# Designing a nanobody against a single-stranded DNA-binding protein

The target is a single-stranded DNA-binding protein from the Terrabacteria group, and the sequence shown may be just one domain of it. Proteins of this family protect exposed DNA during replication and repair.

Target sequence: MSVNRVVLVGRLTRDPEMRYTPSGVPVTQFGLAVNRFTRNEQGDYDVDFFNIVVWRKTAEFVSQYAKKGRLIAVDGRLQTRSWIDQTSGQKRSVVEIVGENVQLLDRRPDEADVQGAEPAEVPVSVVSTEAMADLPPTHEDVDPYEEDPFAEE

Starting binder, a 126-residue nanobody: QVQLVESGGGLVQAGGSLRLSCAASGRTFKIKTMGWFRQAQGKEREFVATIFVEDGDTYYTNSVKGRFTISRDDATNTVYLQMNSLKPEDTAIYYCAASVLLDPEMPDYENTTIYWGQGTQVTVSS

The site centers on the target's Y20 to P26, a stretch of strand and loop, and on W55, R56 and the helical K57 and E60. Strand residues Q29, Q79, R81 and E96 also belong to it. Numbering runs sequentially along each chain, rather than by an antibody scheme.

All structures and binding changes here are a computational model's predictions, not observations. Each design is built on and compared with the incumbent, the best design so far. Changes are always to the binder.

## T58A

What happens when T58, in CDR2, becomes alanine?

Prediction: The design ranks about the same, and the incumbent stays. Threonine and alanine both merely graze the target's K57, so the threonine side chain seems to contribute little.

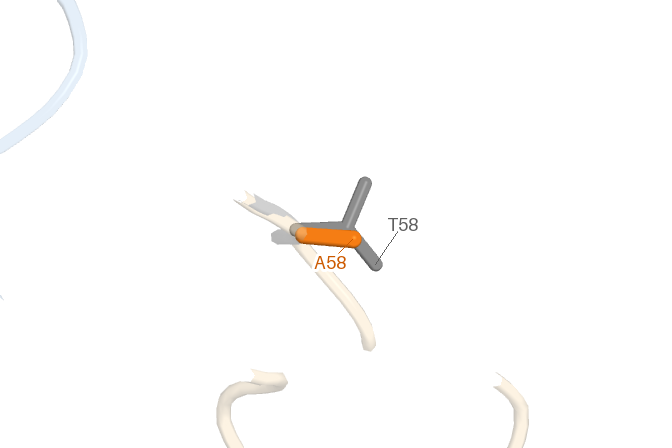
T58A, with the old side chain gray and the new one orange; target residues are blue in close-ups, but none is near enough here. Here and below, any dashes link polar atoms that lie close in one sampled model; the text counts only contacts that most of the models share.

## Y109D and N111G

How does CDR3 fare with aspartate at 109 and glycine at 111?

Prediction: It ranks worse, and the pair is dropped. Y109 lies against the target's V25, W55 and R56 and hydrogen-bonds to R56, while N111 has no steady contact. The model cannot place the variant confidently. Losing the ring is a plausible cause, but glycine may also loosen the loop.

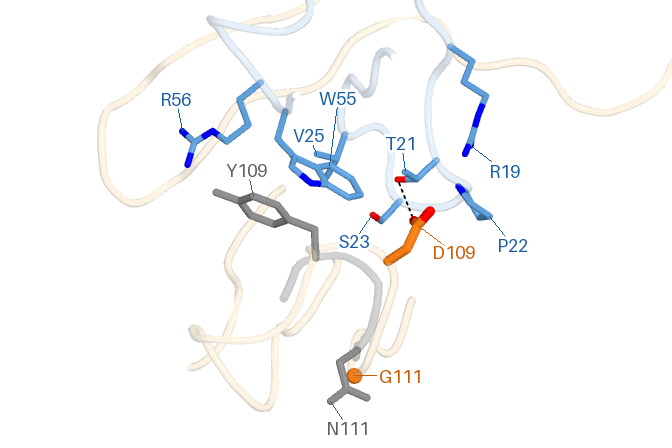
Y109D and N111G, with target residues including V25, W55 and R56.

## F52L and Y109E

What about leucine at CDR2 position 52 with glutamate at CDR3 position 109?

Prediction: The predicted loss is large, so neither is kept. F52 and Y109 both press on the target's V25 and R56, and without them no reliable pose emerges. Glutamate could in principle pair with arginine, but it lacks a ring's broad face. This design cannot apportion the blame.

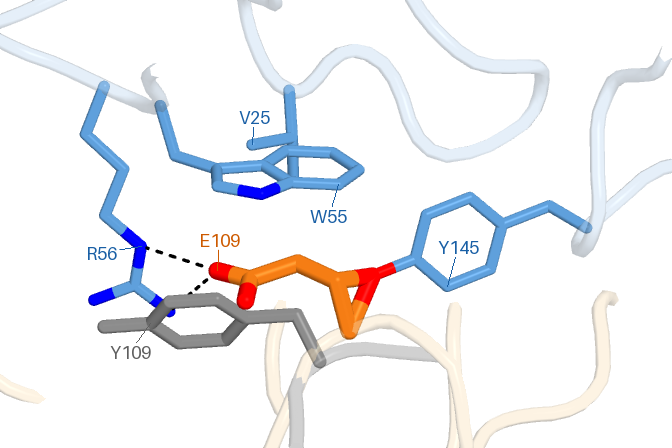
Y109E beside the target's V25, W55, R56 and Y145.

## D108F and Y109R

How do phenylalanine at 108 and arginine at 109 affect CDR3?

Prediction: Together they are predicted to diminish binding, and the incumbent stands. D108 only brushes the target's Q79, whereas Y109 is well engaged. The new pose is uncertain. Arginine could be repelled by the target's R56, though the added phenylalanine may matter too.

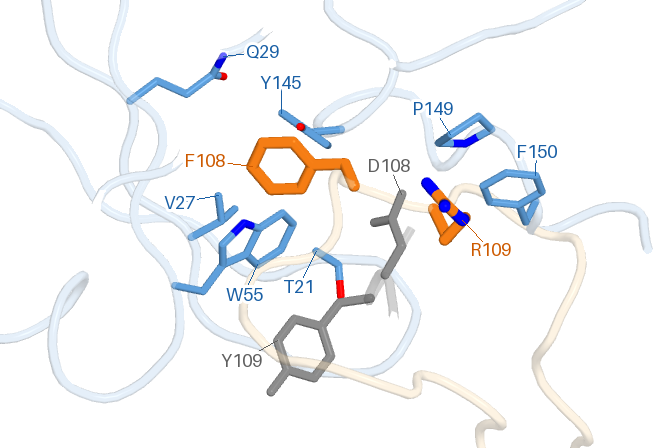
D108F and Y109R laid onto the incumbent's pose, near target residues including T21, Q29 and W55.

## D55E

What does lengthening the CDR2 aspartate at 55 to glutamate do?

Prediction: It ranks better and becomes the incumbent. D55 forms a salt bridge with the target's R56; E55 keeps it and also packs against that arginine. The extra methylene probably lets the acid lie more snugly alongside. Elsewhere, the binder's T50 gains a hydrogen bond to the target's G24 backbone, while the binder's K32 comes near R56, a potentially unfavorable meeting of positive charges.

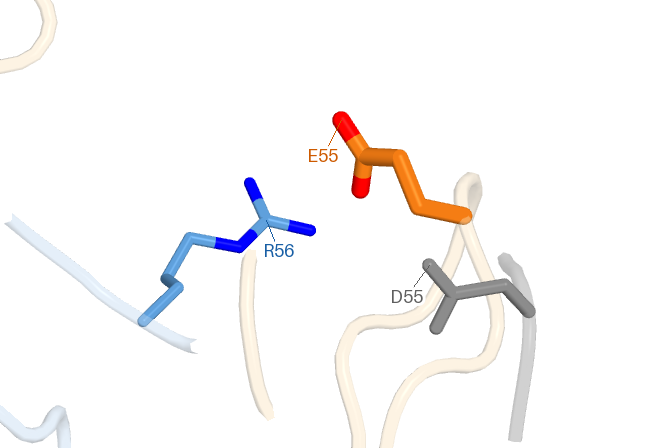
D55E beside the target's R56.

## T50S and I114H

What follows from serine at CDR2 position 50 and histidine at CDR3 position 114?

Prediction: A predicted loss, and both are discarded. S50 preserves threonine's packing and hydrogen bond with the target's G24. H114, however, barely reaches the target's P22 and S23, which I114 rests against. The pose shifts: the binder's F37 loses S23, while its T33 and S99 pick up contacts there. Lost nonpolar packing is the likelier explanation, although neither change is tested alone.

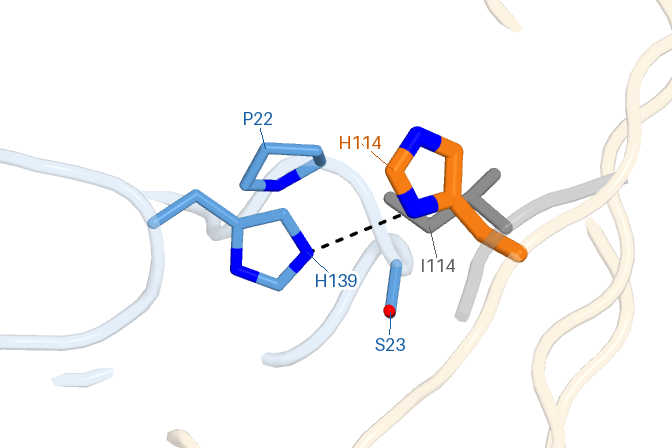
I114H with the target's P22, S23 and H139.

## F52L and P107L

How does the design do with leucines at 52 in CDR2 and 107 in CDR3?

Prediction: It ranks far worse and is set aside. F52 covers the target's V25 and R56, while P107 makes only glancing contact with Q79. No dependable pose remains. Either the missing ring or the loss of proline's rigidity could be responsible.

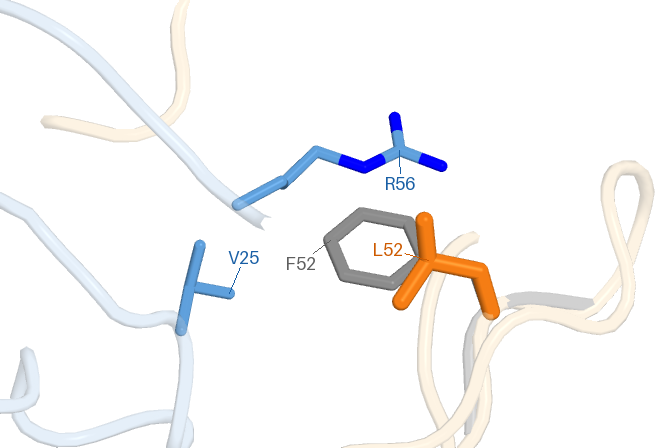
F52L laid onto the incumbent's pose, beside the target's V25 and R56.

## Y59N

What if Y59, in CDR2, becomes asparagine?

Prediction: Predicted binding falls sharply, so tyrosine stays. Y59 spans the target's P26, R56, K57 and E60 and hydrogen-bonds to the K57 backbone. With asparagine the model finds no convincing pose. A short amide can make hydrogen bonds but presumably cannot bridge from the strand to the helix.

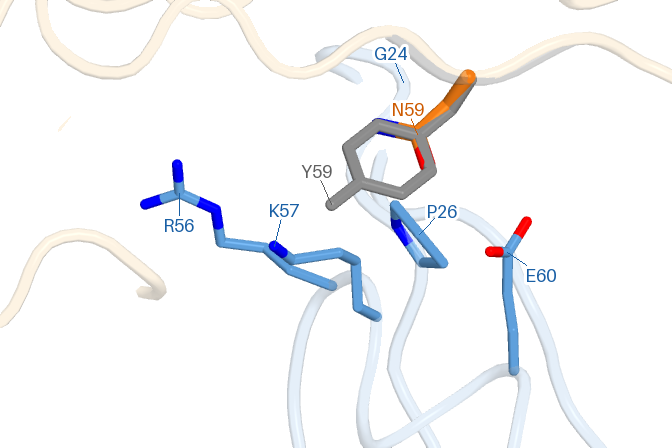
Y59N laid onto the incumbent's pose, with the target's G24, P26, R56, K57 and E60.

## F52Y

What is the effect of adding a hydroxyl to the ring at 52?

Prediction: A large predicted loss, and the incumbent is unchanged. Tyrosine keeps the ring that phenylalanine sets against the target's V25 and R56, yet the pose becomes uncertain. The space may be too tight for a hydroxyl, or offer it no partner.

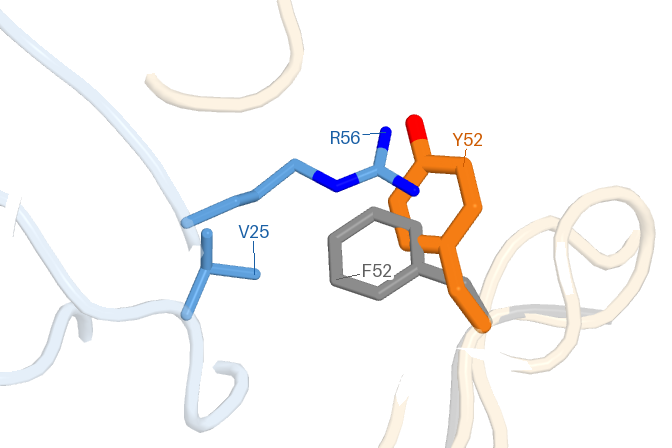
F52Y laid onto the incumbent's pose, beside the target's V25 and R56.

## F52L

What does leucine at 52 do on its own?

Prediction: It ranks far worse and is not retained. Once more the complex has no trustworthy pose. This change alone is enough for a large loss, so it could account for both earlier pairs containing it. Leucine is nonpolar too, which suggests that the target's V25 and R56 suit phenylalanine's particular size and flat shape.

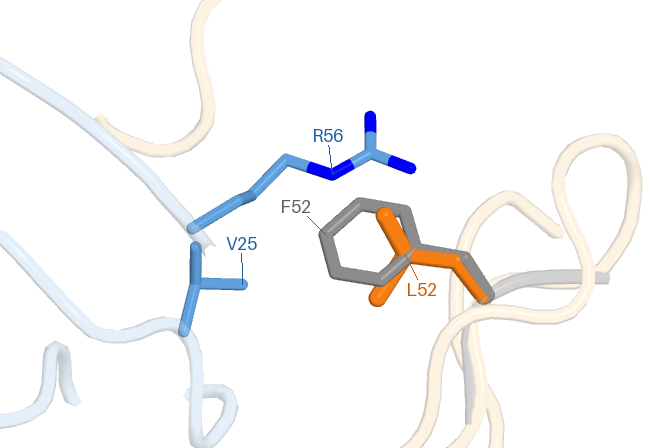
F52L superimposed on the incumbent's pose, with the target's V25 and R56.

## M106H

How does histidine compare with methionine at CDR3 position 106?

Prediction: It is predicted to boost binding, and this design takes over as incumbent. M106 packs against the target's Q79, whereas H106 only skims it, and the binder's E55 loses its packing on R56. These contacts do not explain the gain.

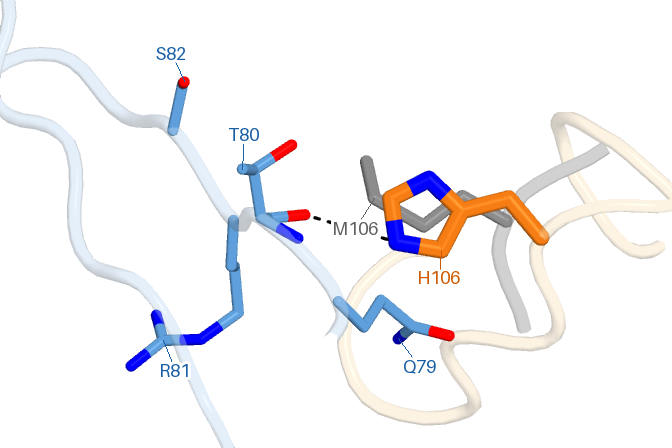
M106H beside the target's Q79, T80, R81 and S82.

## E110Q

What comes of turning E110, in CDR3, into neutral glutamine?

Prediction: The design ranks worse, and glutamate stays. In the incumbent, E110 forms a salt bridge with the target's R19 and leans on T21. Q110 rests on the target's W55 instead. That packing apparently does not repay the lost charge pair.

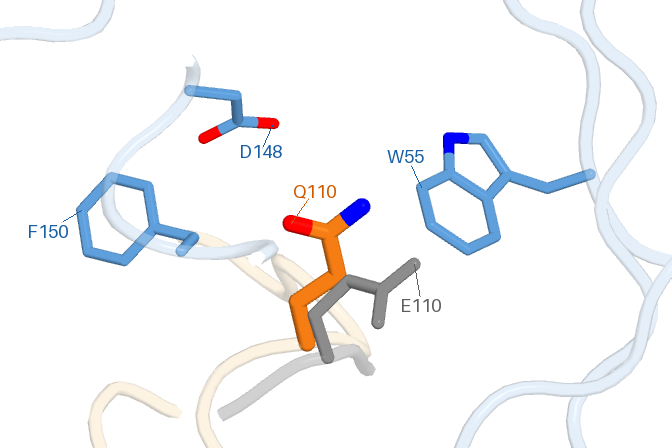
E110Q with the target's W55, D148 and F150.

## H106G

What if the side chain at 106 is removed altogether?

Prediction: The result is a large predicted loss, so histidine remains. Both residues scarcely touch the target's Q79, but with glycine the pose shifts and the binder's E110 loses its packing on the target's T21. Glycine's flexibility may unsettle CDR3, which would explain how a lightly engaged position can matter so much.

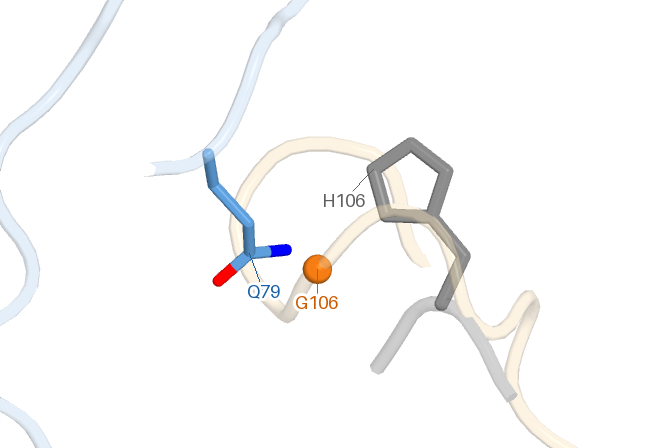
H106G beside the target's Q79.

## F52L alongside H106

How does leucine at 52 fare now that the incumbent carries H106?

Prediction: It again ranks far worse and is dropped. Phenylalanine's contact with the target's V25 and R56 gives way to an unresolved pose. The altered CDR3 does not appear to make up for the ring.

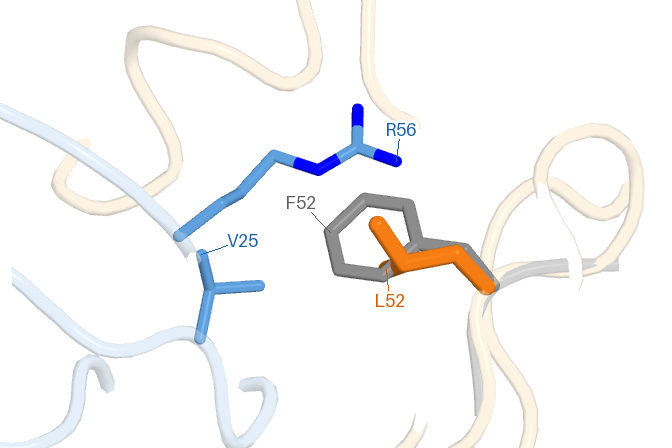
F52L overlaid on the incumbent's pose, near the target's V25 and R56.

## S99A and E110R

What do alanine at 99 and a charge reversal at 110, both in CDR3, bring?

Prediction: A predicted gain, and both pass into the new incumbent. Position 99 just brushes the target's S23 before and after. R110 gives up glutamate's contacts with the target's R19 and T21, lies on W55 and forms a salt bridge with E96, despite the positive R81 nearby. The backbone of the binder's P107 also gains a hydrogen bond to the target's Q79. Arginine suits an aromatic surface beside an acid, but the credit belongs to the pair, since neither change is made alone.

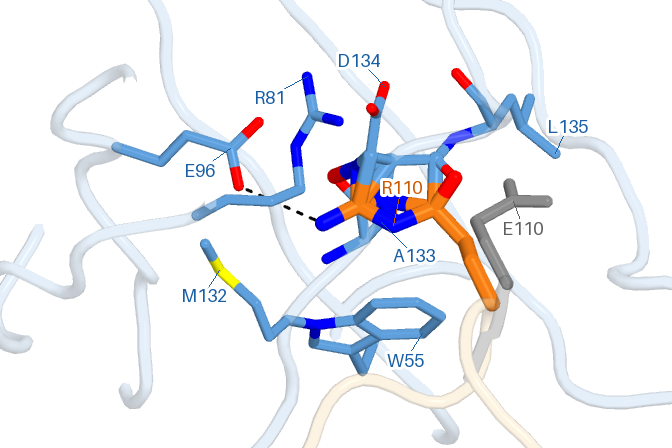
E110R with target residues including W55, R81 and E96.

## D57N

What happens when the CDR2 aspartate at 57 becomes asparagine?

Prediction: The design ranks far worse, and aspartate is kept. The salt bridge from the binder's D57 to the target's R56 becomes a neutral hydrogen bond. The binder's T58 and Y59 also lose their hydrogen bonds with the target's K57. Since the two side chains are similar in size, the charge is probably what secures this part of CDR2.

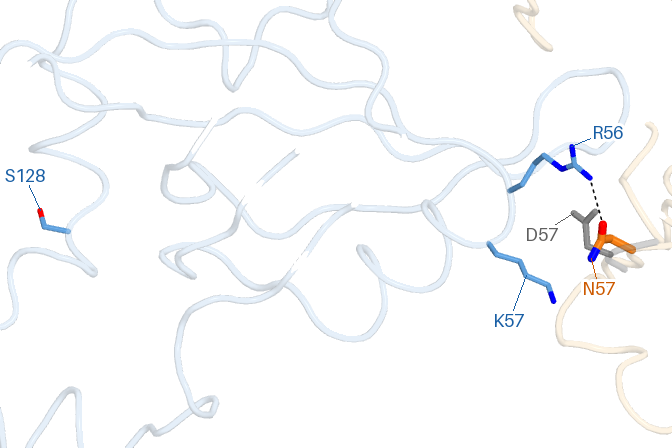
D57N beside the target's R56, K57 and S128.

## T58I and I114T

How does the binder respond to isoleucine at 58 and threonine at 114?

Prediction: The pair is predicted to diminish binding and is not adopted. T58 has a backbone hydrogen bond to the target's K57, while I58 has no steady contact. T114 loses isoleucine's packing on the target's P22 and S23, only grazing the latter. The binder's Y109 also loses a backbone hydrogen bond to the target's T21. The result echoes the design with H114, though either change could contribute.

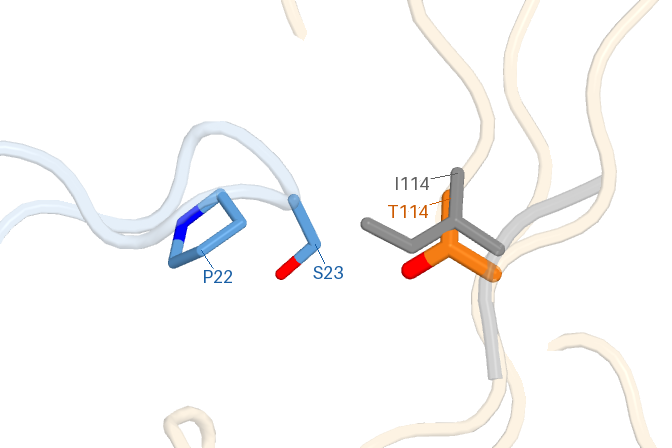
I114T beside the target's P22 and S23.

## R110S

What does serine do in place of arginine at 110?

Prediction: It ranks worse, leaving the incumbent in place. R110 reaches the target's W55 and E96, but S110 makes no lasting contact. The backbone hydrogen bonds from the binder's T58 and Y109 to the target's K57 and T21 also disappear. With A99 held constant, arginine clearly outranks serine, probably through its reach and charge.

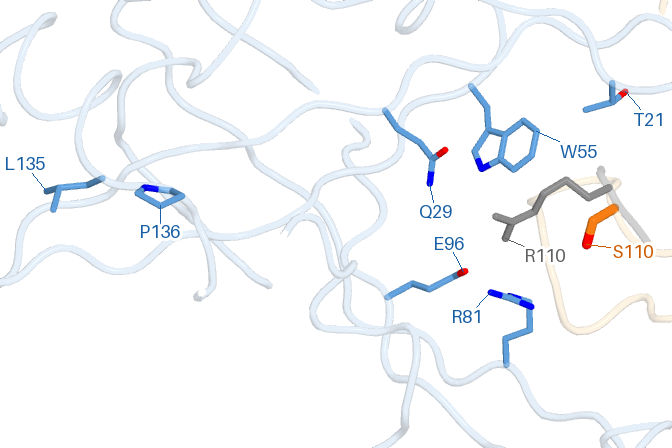
R110S with target residues including W55, R81 and E96.

## The resulting design

The best design overall carries D55E, S99A, M106H and E110R. It ranks far better than the start, and its interface is predicted with confidence.

Final sequence: QVQLVESGGGLVQAGGSLRLSCAASGRTFKIKTMGWFRQAQGKEREFVATIFVEEGDTYYTNSVKGRFTISRDDATNTVYLQMNSLKPEDTAIYYCAAAVLLDPEHPDYRNTTIYWGQGTQVTVSS

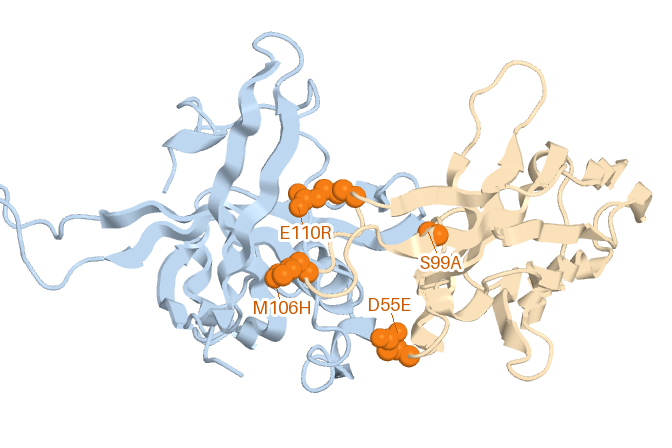
The final complex, with the target pale blue, the binder pale orange and side chains that differ from the start as orange spheres.

## What this target wants from a binder

The predictions favor surrounding the target's R56 with rings and acids. The binder needs phenylalanine at 52, where both leucine and tyrosine fare badly, and tyrosine at 59 to span P26 and the helix. Y109 also looks important, though it is only replaced alongside other changes. Aspartate is favored over asparagine at 57, and glutamate over aspartate at 55.

The target's Y20 to G24 meets the binder's F37, F47, T50, Y60 and I114. Designs with polar replacements at 114 rank worse, although each carries a second change; the three framework residues are untested.

At 110, the predictions favor a charged side chain long enough to find a partner, with arginine reaching the target's W55 and E96 in the best design, alongside A99. Histidine is preferred at 106, for reasons the contacts leave unclear. They argue against glycine at 106, neutralizing 57 or 110, and trading the central aromatic rings for smaller or charged side chains.